# Nanobody variants against an ArsR-family regulator

The target was a transcriptional regulator of the ArsR family from Acetobacteraceae. The site on it was mostly helical, with a few loop residues, and mixed nonpolar side chains with polar and charged ones.

Target sequence: MGQSAPLTAEEDIRADMAKSILPSDDSEIELDAMMRNATLASQFLRCIANPHRLMVLCHLTHGEASVGQLERELGIRQAHLSQQLARLRQDGMVTTRRDSRTIYYSLGSEAAREVVALIYRLFCTAETGSAGGCG

Starting nanobody sequence: QLQLVESGGGLVQAGGSMRLSCAASGTLGDFLVGWHRQAPGKQRELVAKIFNNLTDVDDSVKGRFTISRDNTKNTVYLQMNSLKVEDTAVYYCAATDISSGGRLYWGQGTQVTVSS

Here is the predicted structure of the unmutated complex.
């Protein structure tokens, strides 16, 4: 945007309509999106903000796994693990594929992968000694 | 370049239901997708949005409208129930890739007309 003379009221209205008709710069929507996106971002973080769900997501950054594999490698009791996986699937954090009688889970969100990678970089060097502490 | 095509609009009687579809030309992945509407003489307003399976619906339509998605079809839906005359508007689908700085893509819009 240059430093041209101020627009007339008619020109301002036409410019506003053109922006609403054609794709526009994200900056003009950012304030409204920030208010609405904070709710969705909070919901997203709440899905990750659980130690067992975080351990599962961290493990899945390395590849898919069945419930049995996750139970063995993370030390989470299967009934509890199944509850956490259901929550993650409901919110779209993981996806499933079936191979015969076995269901394999994998990451279903690149946003989740990016957050887990960030958390890994920030906390994994402290090494907690658990198989599910960092992935 | 992501393209969005809305469909499912039309004429419906008050109290009725309608389902809008927003079909994307490519994978929506981690796009934040929203439905907006613009009634004659009014500013465009956000109605509902979805990220992954997480949803947020505007208070004015909460309980009546539901947003959902089907990733196998790259499609986002707006289910509108208990429609009122004041829901009459052009409905637009919008999507933004939050991982790439929020570039915004819009569909062409679909008209919804609710008659009494």
């Amino acid at each position: 945007m240059g430093q041209s003379a101020p627009l007339t009221a008619e020109e301002d209205i036409r410019a506003d309509m053109a922006k609403s008709i054609l794709p526009s710069d994200d900056s003009e929507i950012e304030l409204d999106a920030m208010m609405r996106n904070a709710t969705l971002a909070s919901q997203f973080l709440r899905c990750i903000a659980n130690p067992h769900r975080l351990m599962v997501l961290c493990h899945l950054t390395h590849g898919e796994a069945s419930v049995g594999q996750l139970e063995r490698e993370l030390g989470i009791r299967q009934a509890h693990l199944s509850q956490q996986l259901a929550r993650l699937r409901q919110d779209g954090m993981v996806t499933t594929r079936r191979d015969s009688r076995t269901i394999y889970y994998s990451l279903g969100s690149e946003a989740a992968r990016e957050v887990v990678a960030l958390i890994y970089r920030l906390f994994c060097t402290a090494e907690t000694g658990s198989a599910g502490g960092c992935g | 370049q992501l393209q969005l095509v809305e469909s499912g609009g039309g004429l419906v009687q008050a109290g009725g239901s309608m389902r809008l579809s927003c079909a994307a030309s490519g994978t929506l992945g981690d796009f934040l997708v929203g439905w907006h509407r613009q009634a004659p003489g009014k500013q465009r307003e956000l109605v509902a949005k979805i990220f992954n399976n997480l949803t947020d619906v505007d208070d004015s339509v909460k309980g009546r409208f539901t947003i959902s998605r089907d990733n196998t079809k790259n499609t986002v839906y707006l289910q509108m129930n208990s429609l009122k005359v004041e829901d009459t508007a052009v409905y637009y689908c919008a999507a933004t890739d939050i991982s790439s700085g929020g570039r915004l893509y819009w569909g062409q819009g679909t008209q919804v007309t609710v008659s009494s």

All structures and binding outcomes here were estimated by computation, and none was measured. Each step made replacements in the running best, initially the starting nanobody, so replaced residues always belong to the binder.

## The surface around target Gly92 and Ser109

Step 1 changed aspartate 30 to lysine and asparagine 53 to tyrosine, and was predicted to impair binding severely. Binder Asp30, in CDR1, had hydrogen-bonded to target Ser109 and the backbone of Glu110 and Ala111. Binder Asn53, in CDR2, had bonded to the backbone of target Gln90 and Asp91. The variant could not be placed reliably, so its contacts were unknown.

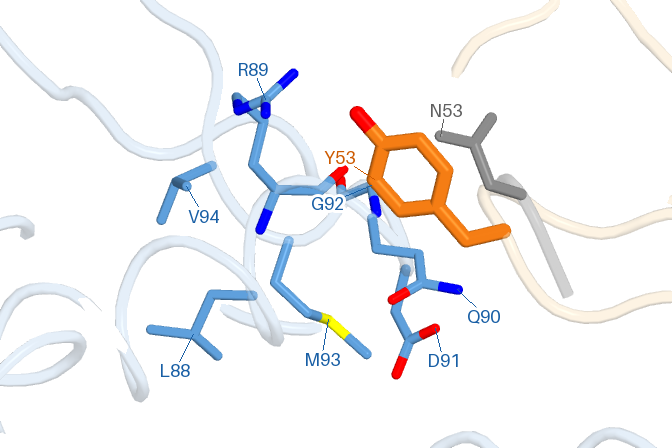
Asparagine 53 to tyrosine, overlaid on the earlier pose, with the old side chain gray, the new one orange and target residues Leu88 to Val94 blue. These views use one predicted model apiece and draw its polar contacts as dashes; a bond that most other predictions lack is treated as absent in the text.

Step 2, asparagine 52 to leucine, made the nanobody more likely to bind, by the model. A hydrogen bond to target Ser109 gave way to packing against Phe44, Gly92 and Ser109, while binder Leu54 gained contact with target Cys47. This partly aromatic patch probably suited a nonpolar side chain better than an amide. The variant became the running best.

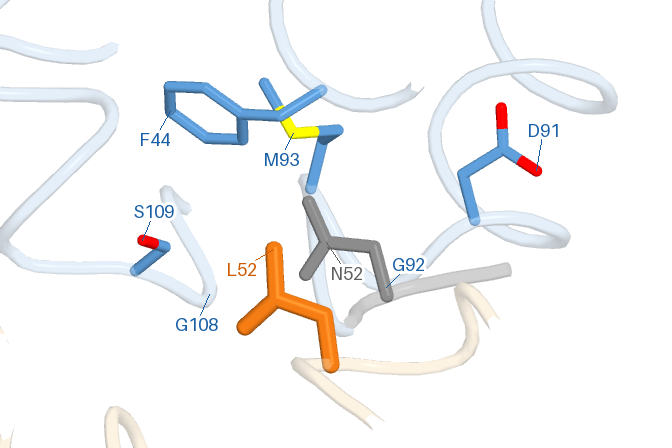
Asparagine 52 to leucine, beside target Phe44, Gly92 and Ser109.

Step 3 combined leucine 52 to asparagine, leucine 54 to phenylalanine and leucine 104 to threonine, and predicted binding declined. Binder Asn52 traded the leucine's packing for its old hydrogen bond, and Phe54 touched target Met93 instead of Cys47. Binder Asn53 lost its backbone bond to target Asp91, while position 104 lost a marginal contact with target Met17. Undoing step 2 plausibly explained part of the decline.

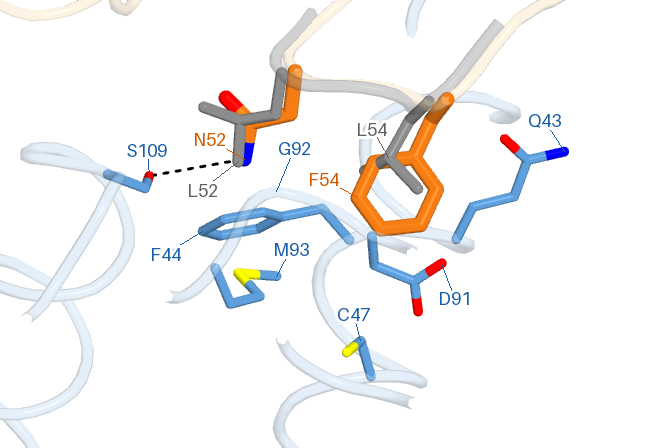
Leucine 54 to phenylalanine and leucine 52 to asparagine, with target Phe44, Cys47, Met93 and Ser109.

In step 4, phenylalanine 51 to histidine and threonine 55 to serine left predicted binding about the same. Histidine still lay against target Phe44, and serine kept the bond to target Gln43, which used the binder's backbone. The pose shifted, bringing binder Leu32 onto target Met34 and Met35, and moving binder Leu46 from target Arg36 to Met34. Neither replacement was kept.

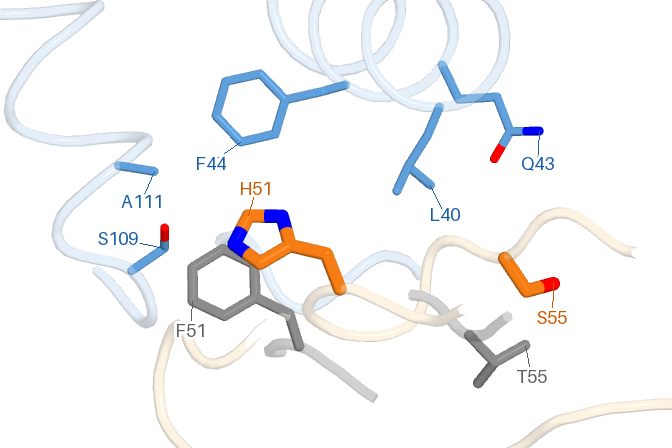
Phenylalanine 51 to histidine and threonine 55 to serine, near target Leu40, Gln43 and Phe44.

Step 5 changed only aspartate 30 to phenylalanine, and the model rated the variant far less likely to bind. No dependable pose emerged. A carboxylate can accept hydrogen bonds from a hydroxyl and from backbone amides, whereas a phenyl ring is a poor substitute. Losing the bonds to target Ser109, Glu110 and Ala111 was the likely cause, perhaps compounded by bulk.

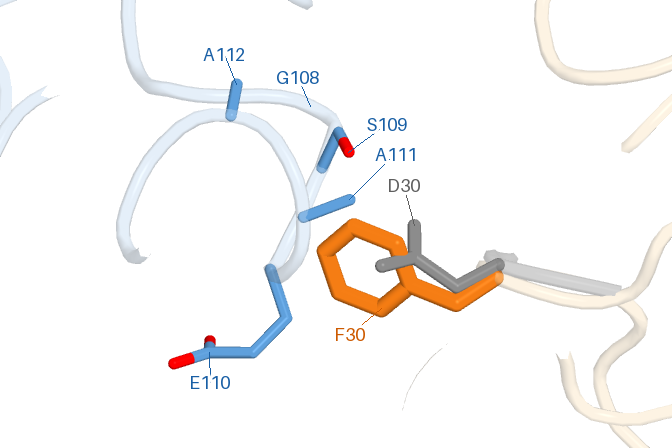
Aspartate 30 to phenylalanine, overlaid on the earlier pose beside target Ser109, Glu110 and Ala111.

## The flanks at target Glu110 and Asp91

Step 6 brought together leucine 52 to asparagine, serine 99 to tyrosine and leucine 104 to threonine, and was predicted to impair binding. Binder Ser99, in CDR3, had only grazed target Glu110 and Glu114. Tyrosine rested against both and bonded to the backbone of Glu110 and Ala111. Those gains apparently did not offset the rest: binder Asn52 lacked the contact with target Phe44, and Thr104 made no lasting contact.

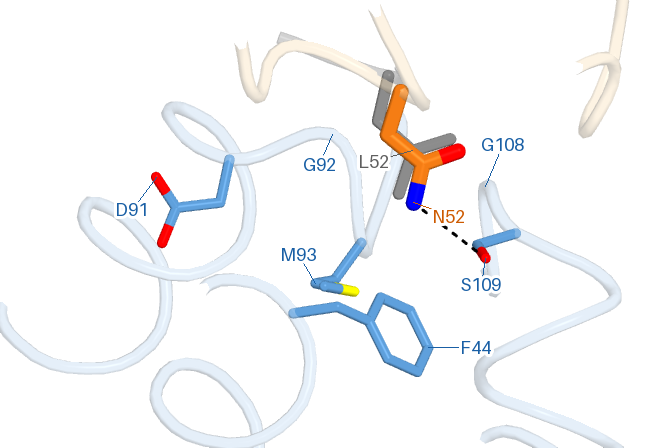
Leucine 52 to asparagine, with target Phe44, Gly92 and Ser109.

Step 7 changed aspartate 30 to serine, leucine 52 to asparagine and leucine 54 to phenylalanine, and predicted binding fell sharply. Though polar, binder Ser30 kept none of aspartate's hydrogen bonds and merely brushed target Glu110. Positions 52 and 54 changed contacts as in step 3, the pose moved, and binder Asp56 left target Thr39. The steeper fall than in step 3 pointed toward the missing aspartate.

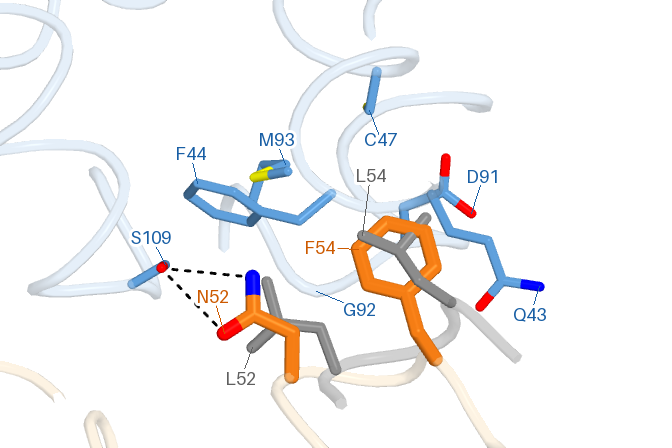
Leucine 54 to phenylalanine and leucine 52 to asparagine, among target Gln43, Phe44, Asp91 and Ser109.

Step 8, asparagine 53 to arginine with serine 99 to isoleucine, was predicted to improve binding. Arginine gave up the hydrogen bond to target Gln90 but lay along Gln90, Asp91 and Gly92, keeping the backbone bond to Asp91. Isoleucine settled against target Glu110 and Ala111, plausibly burying more surface than serine. The pose shifted, and binder Leu46 lost contact with target Arg36. Both replacements entered the running best, their separate contributions unresolved.

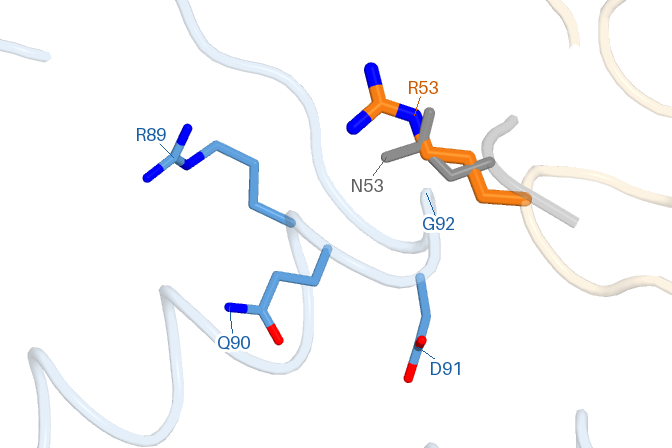
Asparagine 53 to arginine, alongside target Gln90, Asp91 and Gly92.

## The helical face at target Met34 and Phe44, and nearby loops

With valine 33 to asparagine and leucine 54 to asparagine, step 9 was much less likely to bind, by the model. Binder Leu54 had nestled against target Gln43, Phe44, Cys47 and Asp91, whereas binder Val33 had scarcely reached target Met34. The variant had no trustworthy pose, but placing an amide against the nonpolar part of the leucine's patch seemed the likelier problem.

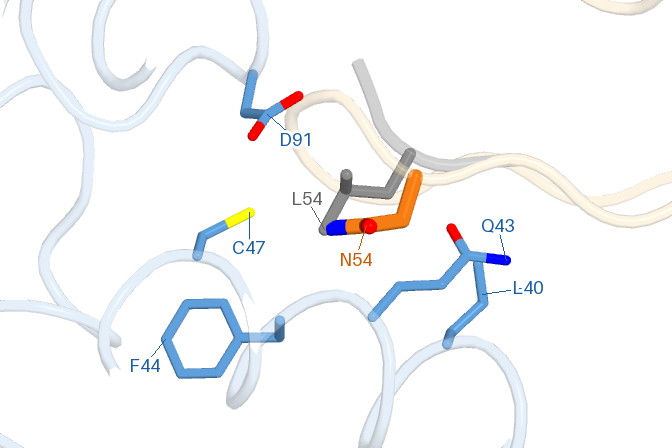
Leucine 54 to asparagine, superimposed on the earlier pose near target Gln43, Phe44 and Cys47.

Step 10 changed aspartate 30 to leucine, phenylalanine 51 to serine and leucine 104 to methionine, and was predicted to impair binding greatly. Binder Phe51 had contacted target Phe44 and Ala111, and binder Leu104 by then lay against target Glu30, Leu31 and Met34. The new contacts could not be modelled reliably. Losing the aspartate's hydrogen bonds might have sufficed, so little could be inferred about the other replacements.

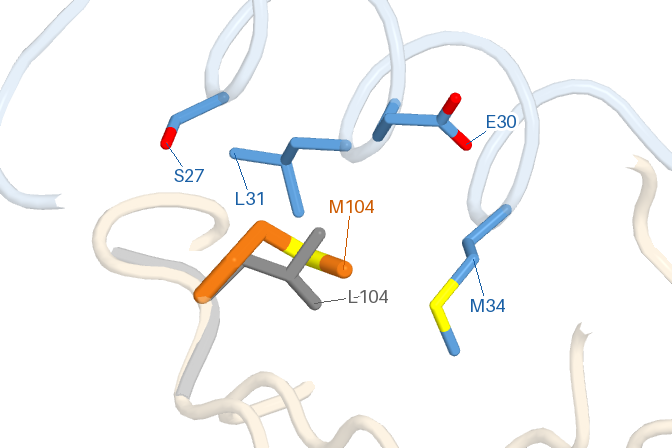
Leucine 104 to methionine, overlaid on the earlier pose with target Glu30, Leu31 and Met34.

Step 11 returned leucine 52 to asparagine and arginine 53 to asparagine, lowering the modelled likelihood of binding. Hydrogen bonds to target Ser109 and the Gln90 backbone reappeared, but packing against Phe44 and Gly92 disappeared, as did the backbone bond to Asp91. As in step 2, nonpolar contact at binder position 52 seemed worth more than a hydrogen bond.

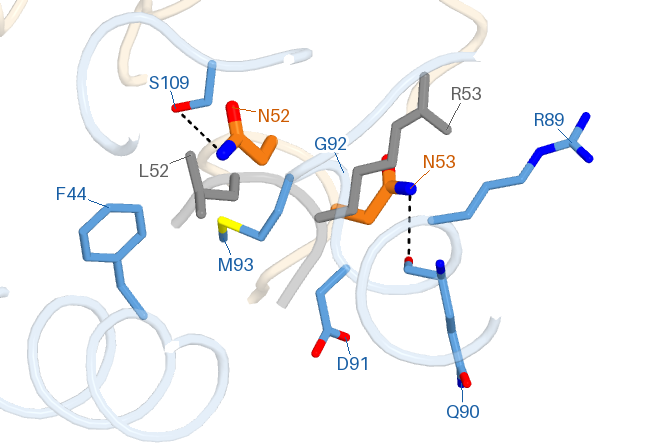
Leucine 52 and arginine 53 each changed to asparagine, with target Phe44, Gln90, Asp91 and Ser109.

In step 12, leucine 52 to aspartate and glycine 102 to aspartate produced a large predicted loss of binding. The model found no convincing placement. A carboxylate at binder position 52 would probably be costly to bury beside target Phe44 and the acidic Asp91. Binder Gly102 had only skimmed target Leu31, but added charge or lost flexibility there could also have mattered.

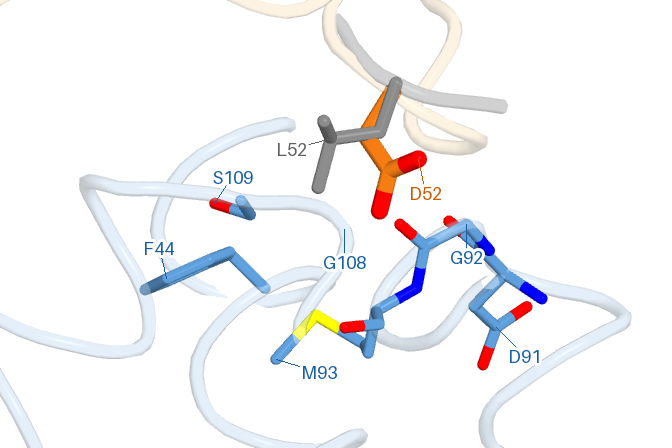
Leucine 52 to aspartate, superimposed on the earlier pose beside target Phe44, Asp91 and Gly92.

Step 13, aspartate 30 to serine with leucine 54 to isoleucine, made binding far less likely, by the model. The pose was too uncertain to show whether isoleucine's different branching fitted against target Phe44 and Cys47. The result matched every other loss of binder Asp30, again implicating its bonds around target Ser109.

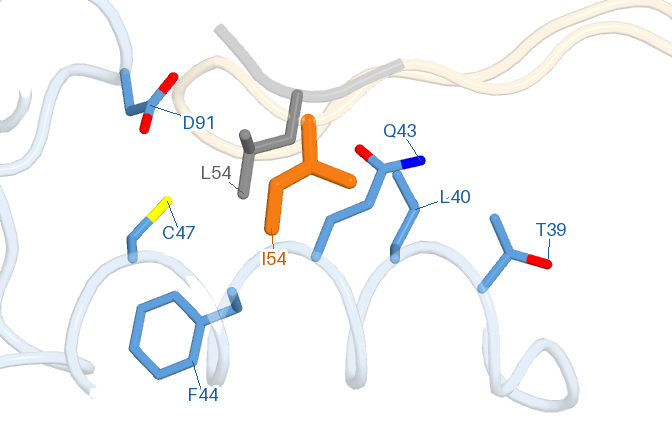
Leucine 54 to isoleucine, overlaid on the earlier pose near target Gln43, Phe44 and Cys47.

Step 14 combined leucine 32 to isoleucine, phenylalanine 51 to tryptophan and arginine 53 to asparagine, and was predicted to improve binding. Tryptophan kept the contact with target Phe44 and reached Leu40 instead of Ala111, perhaps covering the helix more fully. Asparagine regained its bond to the target Gln90 backbone. Binder Ile32 stayed against target Met34, joined by binder Thr96, although binder Leu52 lost contact with target Phe44. No single replacement could be credited, and all three entered the running best.

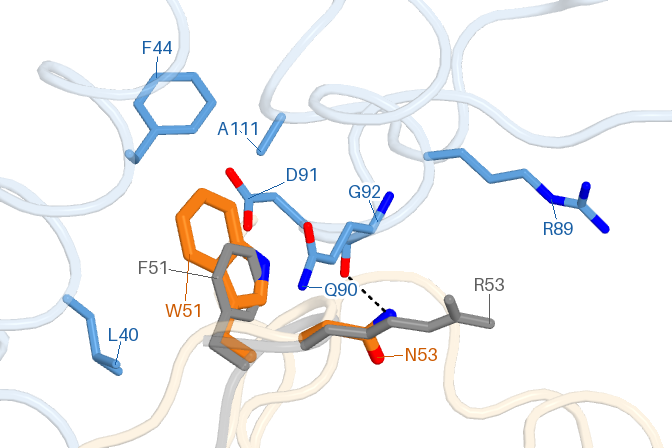
Arginine 53 to asparagine and phenylalanine 51 to tryptophan, with target Leu40, Phe44, Gln90 and Asp91.

Step 15 changed asparagine 53 to serine and isoleucine 99 to histidine, and the model judged binding less likely. The shorter serine held on to target Asp91 but lost the bond to Gln90. Histidine gained a hydrogen bond to target Glu114 while leaving Ala111, and binder Lys49 lost its bond to the target Met34 backbone. Either replacement could have been responsible, and neither was kept.

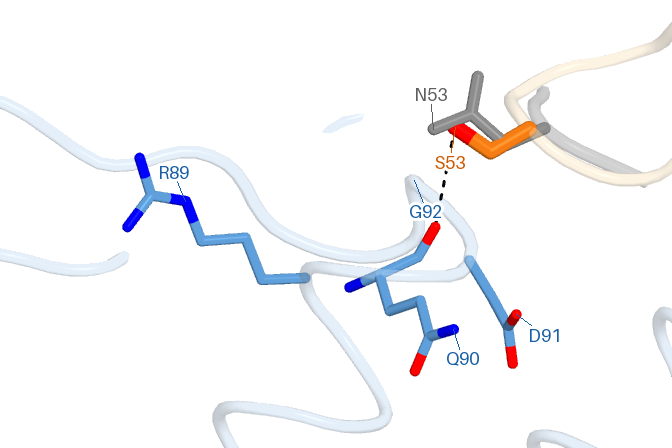
Asparagine 53 to serine, beside target Gln90, Asp91 and Gly92.

## The whole interface

The step 14 variant ranked highest overall and was far more likely to bind than the start, by the model. It carried leucine 32 to isoleucine, phenylalanine 51 to tryptophan, asparagine 52 to leucine and serine 99 to isoleucine, and its interface was predicted with confidence.

Final sequence: QLQLVESGGGLVQAGGSMRLSCAASGTLGDFIVGWHRQAPGKQRELVAKIWLNLTDVDDSVKGRFTISRDNTKNTVYLQMNSLKVEDTAVYYCAATDIISGGRLYWGQGTQVTVSS

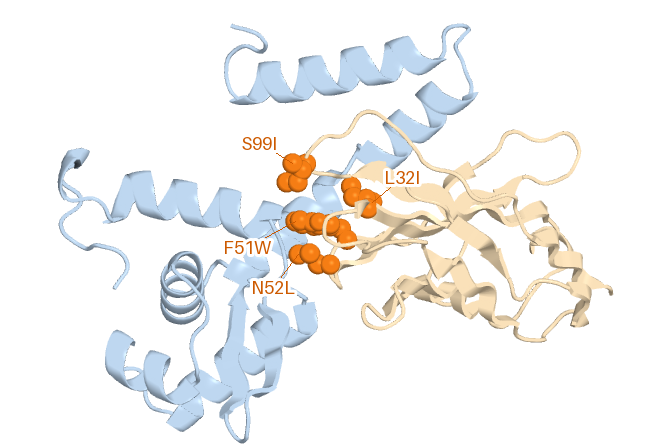
The whole final complex, with the target pale blue, the binder pale orange and side chains that differ from the start as orange spheres.

The predictions favored aspartate at binder position 30, hydrogen-bonded to target Ser109 and the adjoining backbone. They also favored a nonpolar CDR2 cluster over target Leu40, Phe44 and Gly92, with an aromatic ring at 51 and leucines at 52 and 54, though only Leu52 was tested alone. Asparagine or arginine at 53 and isoleucine at 99 featured in the improved designs.

Around this core, binder Ile32, Thr96 and Leu104 covered target Met34. Binder Lys49 bonded to target Asn37 and nearby backbone, and binder Arg44 formed a salt bridge with target Glu30, although neither was varied.

Above all, the predictions argued against replacing binder Asp30. They also disfavored asparagine or aspartate at 52 and, less certainly, any departure from leucine at 54.